A binder for this site has to cover greasy patches of phenylalanine, leucine and valine while getting along with the charged side chains around them. The target is a pyridoxamine 5'-phosphate oxidase N-terminal domain-containing protein from Pichiaceae, and the binder is a 77-residue helical miniprotein. Nothing here is measured: all structures and binding effects are computational predictions.

Target: MTNGPLPTRVHDLLSHSQFLHLATCSDNIPHVSLMNYTFIENDPSSSNCELLKSAQHMILIATPQNTKKYNNLMKNNKVSLLVHDWVTPNQGGADSVLRLLQSINQSEVGELSVTLDGHVFQNLIDPSTEEYKFFKNLHLQKNPEARAFIEGDSTAFVLIQIDESKVSDSNNNVENFK

Starting binder: SDDRRESLREMLMVLMRVIYDEIQVSSGARAARLESILERLDTLARALEKGGDADVILAALQDVLDYIRRHADDDDN

A model of the two together, with the target as the first chain:
Amino acid sequence: MTNGPLPTRVHDLLSHSQFLHLATCSDNIPHVSLMNYTFIENDPSSSNCELLKSAQHMILIATPQNTKKYNNLMKNNKVSLLVHDWVTPNQGGADSVLRLLQSINQSEVGELSVTLDGHVFQNLIDPSTEEYKFFKNLHLQKNPEARAFIEGDSTAFVLIQIDESKVSDSNNNVENFK
Amino acid sequence: SDDRRESLREMLMVLMRVIYDEIQVSSGARAARLESILERLDTLARALEKGGDADVILAALQDVLDYIRRHADDDDN
Repeated sequence: MTNGPLPTRVHDLLSHSQFLHLATCSDNIPHVSLMNYTFIENDPSSSNCELLKSAQHMILIATPQNTKKYNNLMKNNKVSLLVHDWVTPNQGGADSVLRLLQSINQSEVGELSVTLDGHVFQNLIDPSTEEYKFFKNLHLQKNPEARAFIEGDSTAFVLIQIDESKVSDSNNNVENFK
Repeated sequence: SDDRRESLREMLMVLMRVIYDEIQVSSGARAARLESILERLDTLARALEKGGDADVILAALQDVLDYIRRHADDDDN
């Protein structure tokens, strides 16, 4: 667990970004994938879930159990995450939809990037448990458009504890936080 | 392959989020068109997660992208 609050810039970025890159590795073979996520802030006094009562800042992801990233996580619980500040292009007509798609894929990244080092805290695979149902619902609330990727019977919900963060901005300034 | 399926999942995930967010700031005919696009993408995502043929899903995704490109000018009016 991190021992203190995340820096405000990291907190704000995690709260508002849409995607992260997840790096996993087993047998010295790395894998990177693009993921939806849910940033979880812990308030032990108000949580109805036992896992949240003992956790502080976590990243929730969902993945089918038959993926390379999941198999890596079962062999090696260490991960790295990269989060960007994604900039929405200016308004426009129908070509603005096409430009939005291009900005995600090309260079419409804001001034802030964060690398997180973390580890798997929990791996929830039993749909009958209250913890599974709770985090499935939480992830769906934060990612309503991604229901097809969240509701499958073989979906694992993986809680990643943040251990360390490194902040980079557009001026190549780098700060490290534990 | 599993790599192709993972790439399709990532493309659909990104595209669906972009369209969803744009719907929230749209109205009228534009919102209706975007909602129709999102529904088509959701159908493809469900097919992918149920083990559908990745090549078939990719072709259908390309059709959706072609639709978006063909109607880009219509939304400006």

Each mutant is compared with the working design, the best so far. Edited residues belong to the binder, and the partners they touch belong to the target.

## Met13Phe and Asp42Asn

What's the verdict on Met13Phe with Asp42Asn? Met13, in helix 1, lies against the target's Phe19, Leu34, Met35, Asn36 and Phe149, while Asp42, in helix 2, grazes Ala148.

Unfavourable: predicted binding is far weaker. Asn42 still grazes Ala148, but Phe13 keeps only Phe149. A rigid ring may not fit where flexible methionine does, so the starting binder stays.

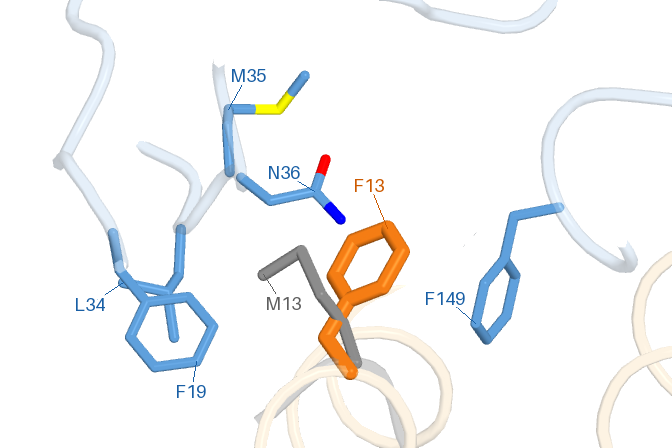
Met13Phe, with the old side chain gray, the new one orange, and target Phe19, Leu34, Met35, Asn36 and Phe149 blue. Only one of the repeated predictions is pictured each time, with dashes for its possible hydrogen bonds; the text follows the consensus of the predictions, so the two can differ.

## Met13Ile and Glu22Gln

Which is predicted to bind more strongly, the working design or a mutant with Met13Ile and Glu22Gln? Met13 has the same partners, and Glu22, further along helix 1, rests on Leu100.

The mutant is predicted to be stronger and becomes the working design. Ile13 holds Phe19, Asn36 and Phe149, and Gln22 stays on Leu100. Elsewhere, binder Ile19 gains target Val97, while binder Val18 loses target Ile104. Compact isoleucine may fit well, or a neutral amide may suit a greasy neighbour better than an acid does.

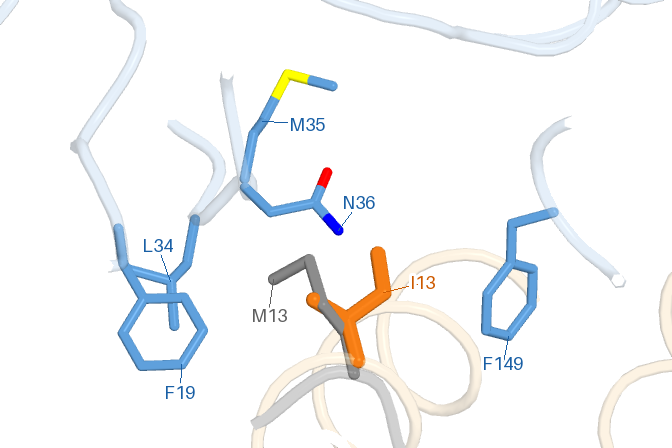
Met13Ile beside target Phe19, Leu34, Met35, Asn36 and Phe149.

## Arg17Tyr and Arg46Tyr

Imagine adding Arg17Tyr and Arg46Tyr: how would computed affinity compare? Arg17, in helix 1, lies on Gln18 and Phe19, hydrogen-bonds to Asn143 and forms a salt bridge with Glu145. Arg46, in helix 2, pairs with Glu151.

Predicted affinity is far lower, and the mutant has no reliable bound structure. Removing both positive charges opposite target glutamates is a plausible cause.

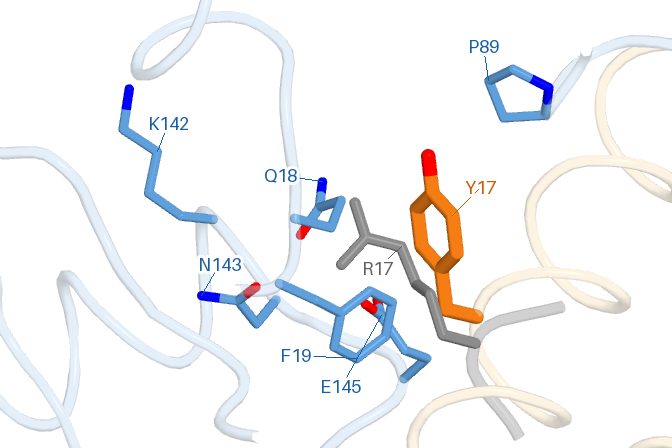
Arg17Tyr near target Gln18, Phe19, Asn143 and Glu145.

## Arg46Tyr and Glu49Met

If we introduce Arg46Tyr with Glu49Met, does modelled binding go down? Arg46 has its salt bridge to Glu151, and Glu49, a helical turn away, leans on Phe149.

No, predicted binding goes up, and both edits join the working design. Tyr46 hydrogen-bonds to Arg147 and Glu151 and presses against Ala148 and Glu151. Met49 offers Phe149 a nonpolar partner in place of an acid. Either could drive the gain. Since Tyr46 is tolerated here, Arg17Tyr looks like the previous mutant's problem.

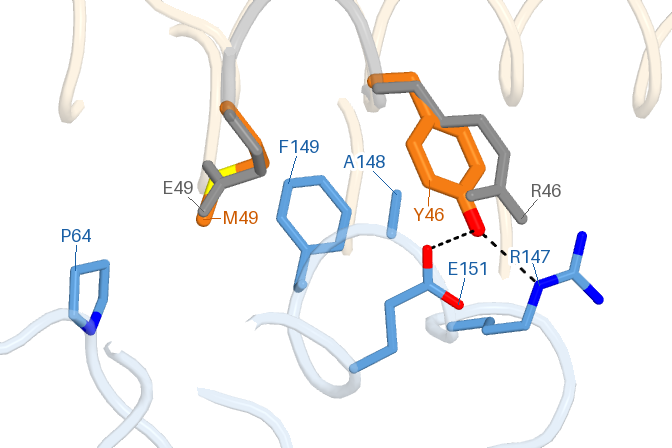
Arg46Tyr and Glu49Met with target Arg147, Ala148, Phe149 and Glu151.

## Asp42Pro and Ala45Ile

Is a mutant with Asp42Pro and Ala45Ile expected to lose its grip? In helix 2, Asp42 brushes Glu145, Arg147 and Ala148, and Ala45 sits against Phe149.

Yes, its modelled grip loosens greatly, and its position on the target is uncertain. Proline may disrupt the helix, and isoleucine may crowd the phenylalanine.

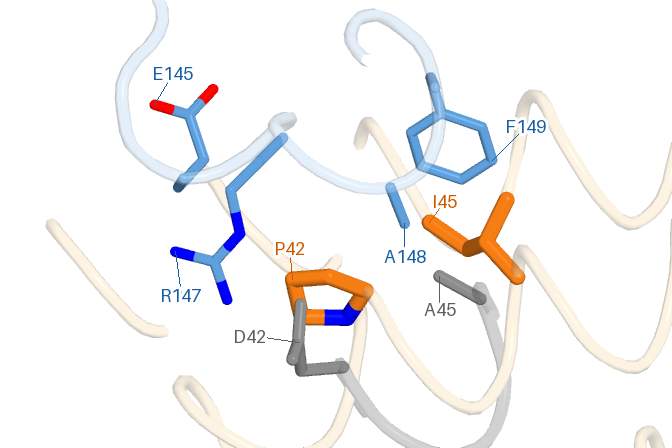
Asp42Pro and Ala45Ile overlaid on the earlier pose, near target Glu145, Arg147, Ala148 and Phe149.

## Val25Ile and Ala45Tyr

Do Val25Ile and Ala45Tyr improve computed binding? Val25, in helix 1, has no lasting target contact, while Ala45 meets Phe149.

No, predicted binding is much worse, with no dependable placement. The edit at 25 is conservative, so suspicion falls on a large ring taking the space of a methyl group.

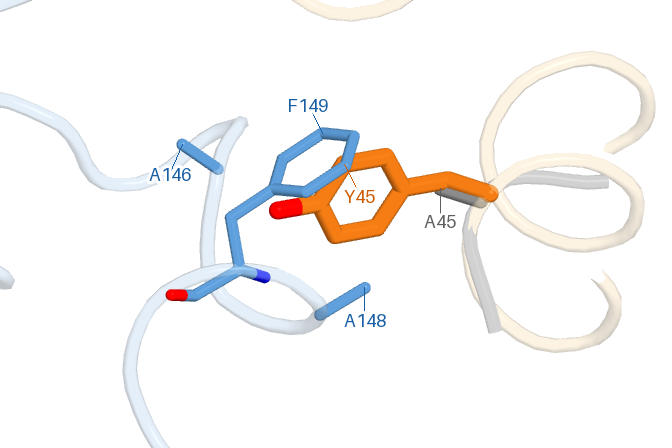
Ala45Tyr overlaid on the earlier pose, beside target Ala146, Ala148 and Phe149.

## Ala45Pro and Tyr46Leu

How do Ala45Pro and Tyr46Leu fare? Ala45 touches Phe149, and Tyr46 hydrogen-bonds to Arg147 and Glu151 while covering Ala148.

Poorly: computed binding falls steeply, and no convincing complex emerges. Proline lacks the backbone NH that a helix relies on, and leucine's side chain cannot hydrogen-bond, so both edits are suspects.

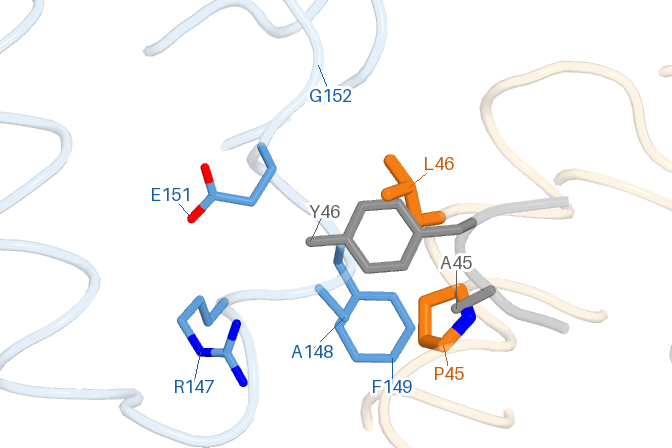
Tyr46Leu and Ala45Pro near target Arg147, Ala148, Phe149 and Glu151.

## Glu10Asp and Asp42Pro

Which ranks higher, the working design or its Glu10Asp, Asp42Pro mutant? Glu10, in helix 1, lies along a target strand at Ser33 and Leu34, hydrogen-bonding to the Leu34 backbone. Asp42 only skims the target.

The working design is predicted to bind far more strongly, and the mutant cannot be placed reliably. Aspartate may be too short to reach that backbone, though Pro42 could again be responsible.

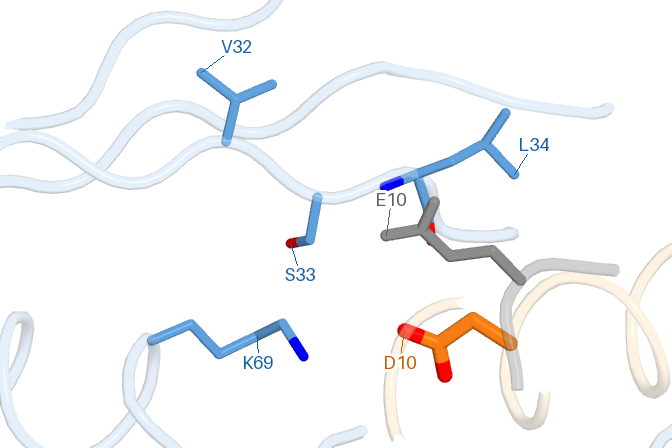
Glu10Asp overlaid on the earlier pose, by target Val32, Ser33, Leu34 and Lys69.

## Ile13Phe and Met49Ser

Suppose the only edits are Ile13Phe and Met49Ser: what happens to predicted affinity? Ile13 touches Phe19, Asn36 and Phe149, and Met49 also meets Phe149.

Expected affinity is much lower, with the binding arrangement unresolved. Phe13 again accompanies a large loss, suggesting a poor fit, and small, polar serine probably leaves Phe149 less covered.

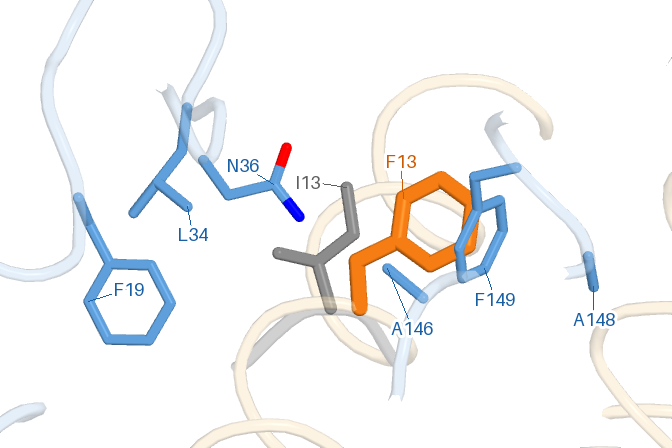
Ile13Phe overlaid on the earlier pose, among target Phe19, Leu34, Asn36 and Phe149.

## Glu6Asp and Leu12Phe

Does modelled binding drop with Glu6Asp and Leu12Phe? In helix 1, Glu6 forms a salt bridge with Lys69, and Leu12 rests on Phe149.

Yes, predicted binding drops. Asp6 loses the salt bridge and only grazes His31, Phe12 stays on Phe149, and binder Tyr46 no longer presses against Glu151. The shorter acid probably lacks the reach, although the new ring may contribute.

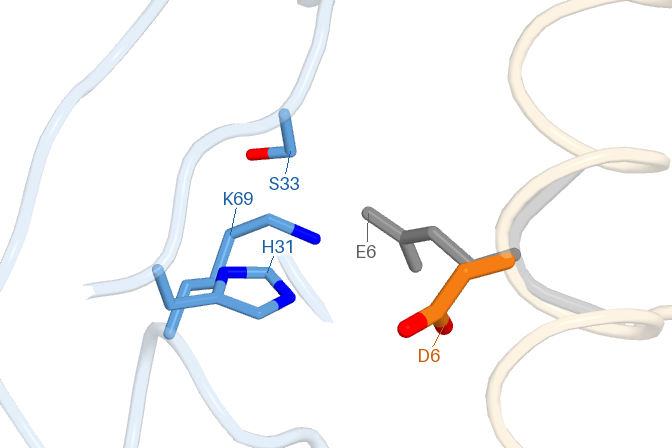
Glu6Asp with target His31, Ser33 and Lys69.

## Tyr46Gln and Met49Leu

Would Tyr46Gln with Met49Leu be expected to loosen the binder's hold? Tyr46 engages Arg147, Ala148 and Glu151, and Met49 lies on Phe149.

Yes, the predicted hold is far weaker, with no trustworthy pose. Glutamine can hydrogen-bond but lacks tyrosine's broad ring, and branched leucine may follow Phe149 less easily than methionine does.

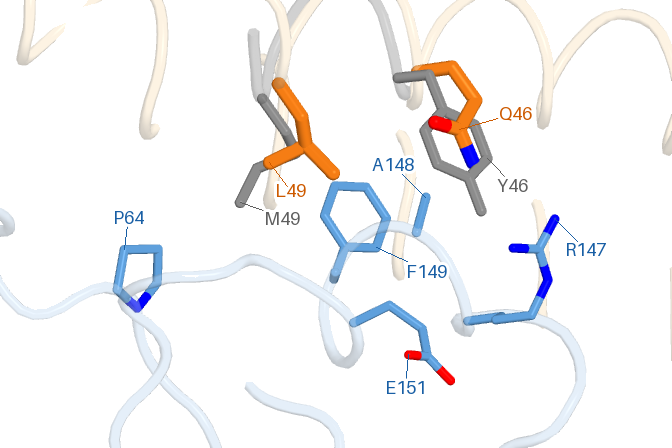
Tyr46Gln and Met49Leu by target Arg147, Ala148, Phe149 and Glu151.

## Glu10Gln and Ala45Phe

Do Glu10Gln and Ala45Phe strengthen predicted binding? Glu10 hydrogen-bonds to the Leu34 backbone, and Ala45 abuts Phe149.

No, modelled binding is much weaker, and the complex is poorly defined. Position 45 again seems short of room, though the amide at 10 may also make a poorer hydrogen bond than the acid.

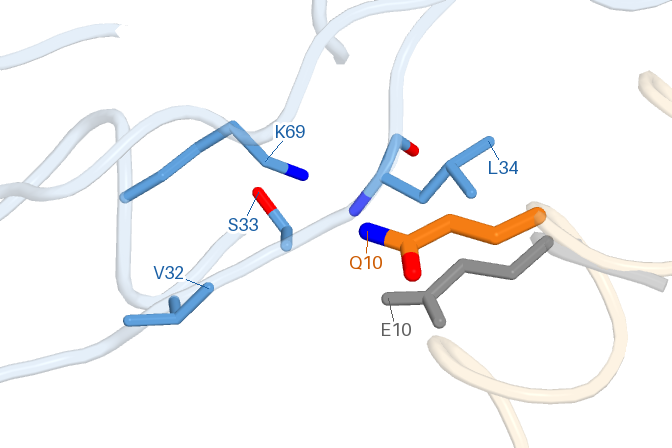
Glu10Gln overlaid on the earlier pose, near target Val32, Ser33, Leu34 and Lys69.

## Leu15Met and Asp42Ile

What's the verdict on Leu15Met and Asp42Ile? Leu15, in helix 1, meets Leu101, while Asp42 lightly touches Glu145, Arg147 and Ala148.

Unfavourable, with weaker predicted binding. Met15 keeps Leu101, Ile42 settles against Arg147, and binder Met16 gains Phe149. These contacts don't explain the loss.

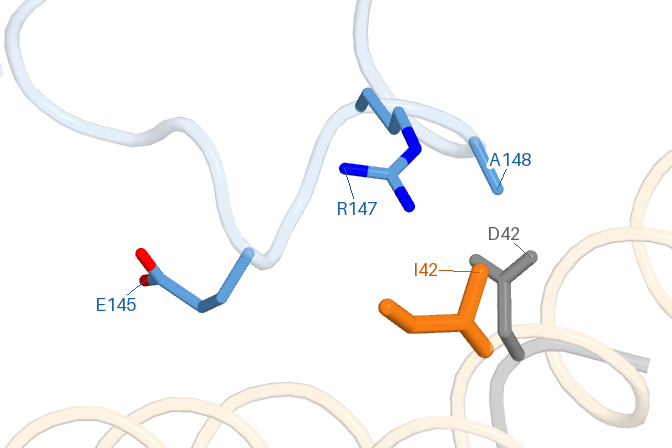
Asp42Ile beside target Glu145, Arg147 and Ala148.

## Met16Tyr and Asp21Phe

Which is expected to bind better, the working design or a mutant with Met16Tyr and Asp21Phe? In helix 1, Met16 lies against Glu145, and Asp21 just reaches Gln18.

The working design wins by a wide predicted margin, and the mutant finds no clear seat. Either added ring could crowd the target's loops.

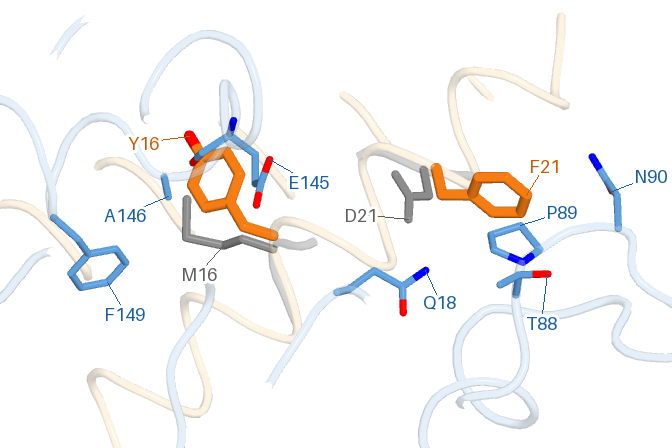
Asp21Phe and Met16Tyr overlaid on the earlier pose, near target Gln18, Pro89, Glu145 and Phe149.

## Glu6Leu and Val25Arg

Imagine Glu6Leu with Val25Arg: how would predicted affinity compare? Glu6 pairs with Lys69, and Val25 has no consistent partner.

Computed affinity is far lower, with no credible bound structure. Leucine cannot form a salt bridge, which fits the loss seen with Asp6, though Arg25 may share the blame.

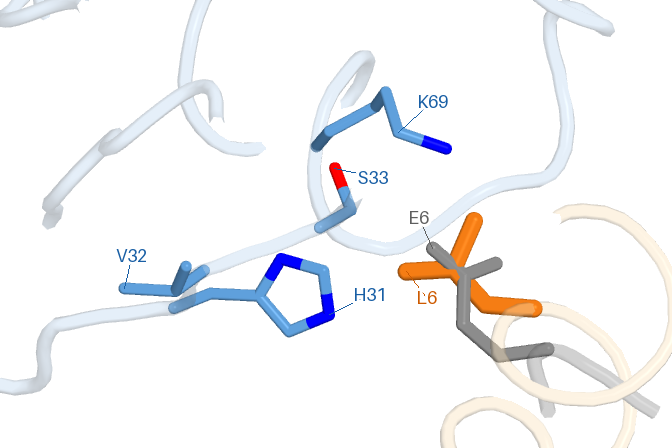
Glu6Leu overlaid on the earlier pose, by target His31, Val32, Ser33 and Lys69.

## What this target wants

The best design carries Met13Ile, Glu22Gln, Arg46Tyr and Glu49Met. It is predicted to bind far better than the starting binder, through a confidently modelled interface.

Final binder: SDDRRESLREMLIVLMRVIYDQIQVSSGARAARLESILERLDTLAYALMKGGDADVILAALQDVLDYIRRHADDDDN

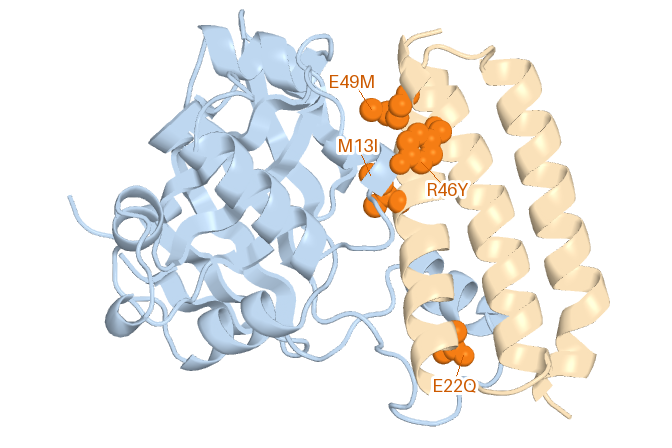
The final complex, with the target pale blue, the binder pale orange and the changed side chains as orange spheres.

The predictions favor surrounding the target's Phe149 with nonpolar, non-aromatic side chains: the binder's Leu12, Ile13, Met49 and a small Ala45. The binder's Val14, Leu15, Val18 and Ile19, with a neutral Gln22, cover the greasy target helix running from Val97 to Ile104.

Among polar contacts, they favor full-length glutamates at binder positions 6 and 10, reaching target Lys69 and the Leu34 backbone. They also favor keeping binder Arg17 against target Gln18, Phe19 and Glu145, and binder Tyr46 hydrogen-bonded to target Arg147 and Glu151.

They argue against phenylalanine at 13, bulk at 45, proline in helix 2 and shortened acids at 6 or 10. Because every edit comes paired with another, each single-position preference remains an inference.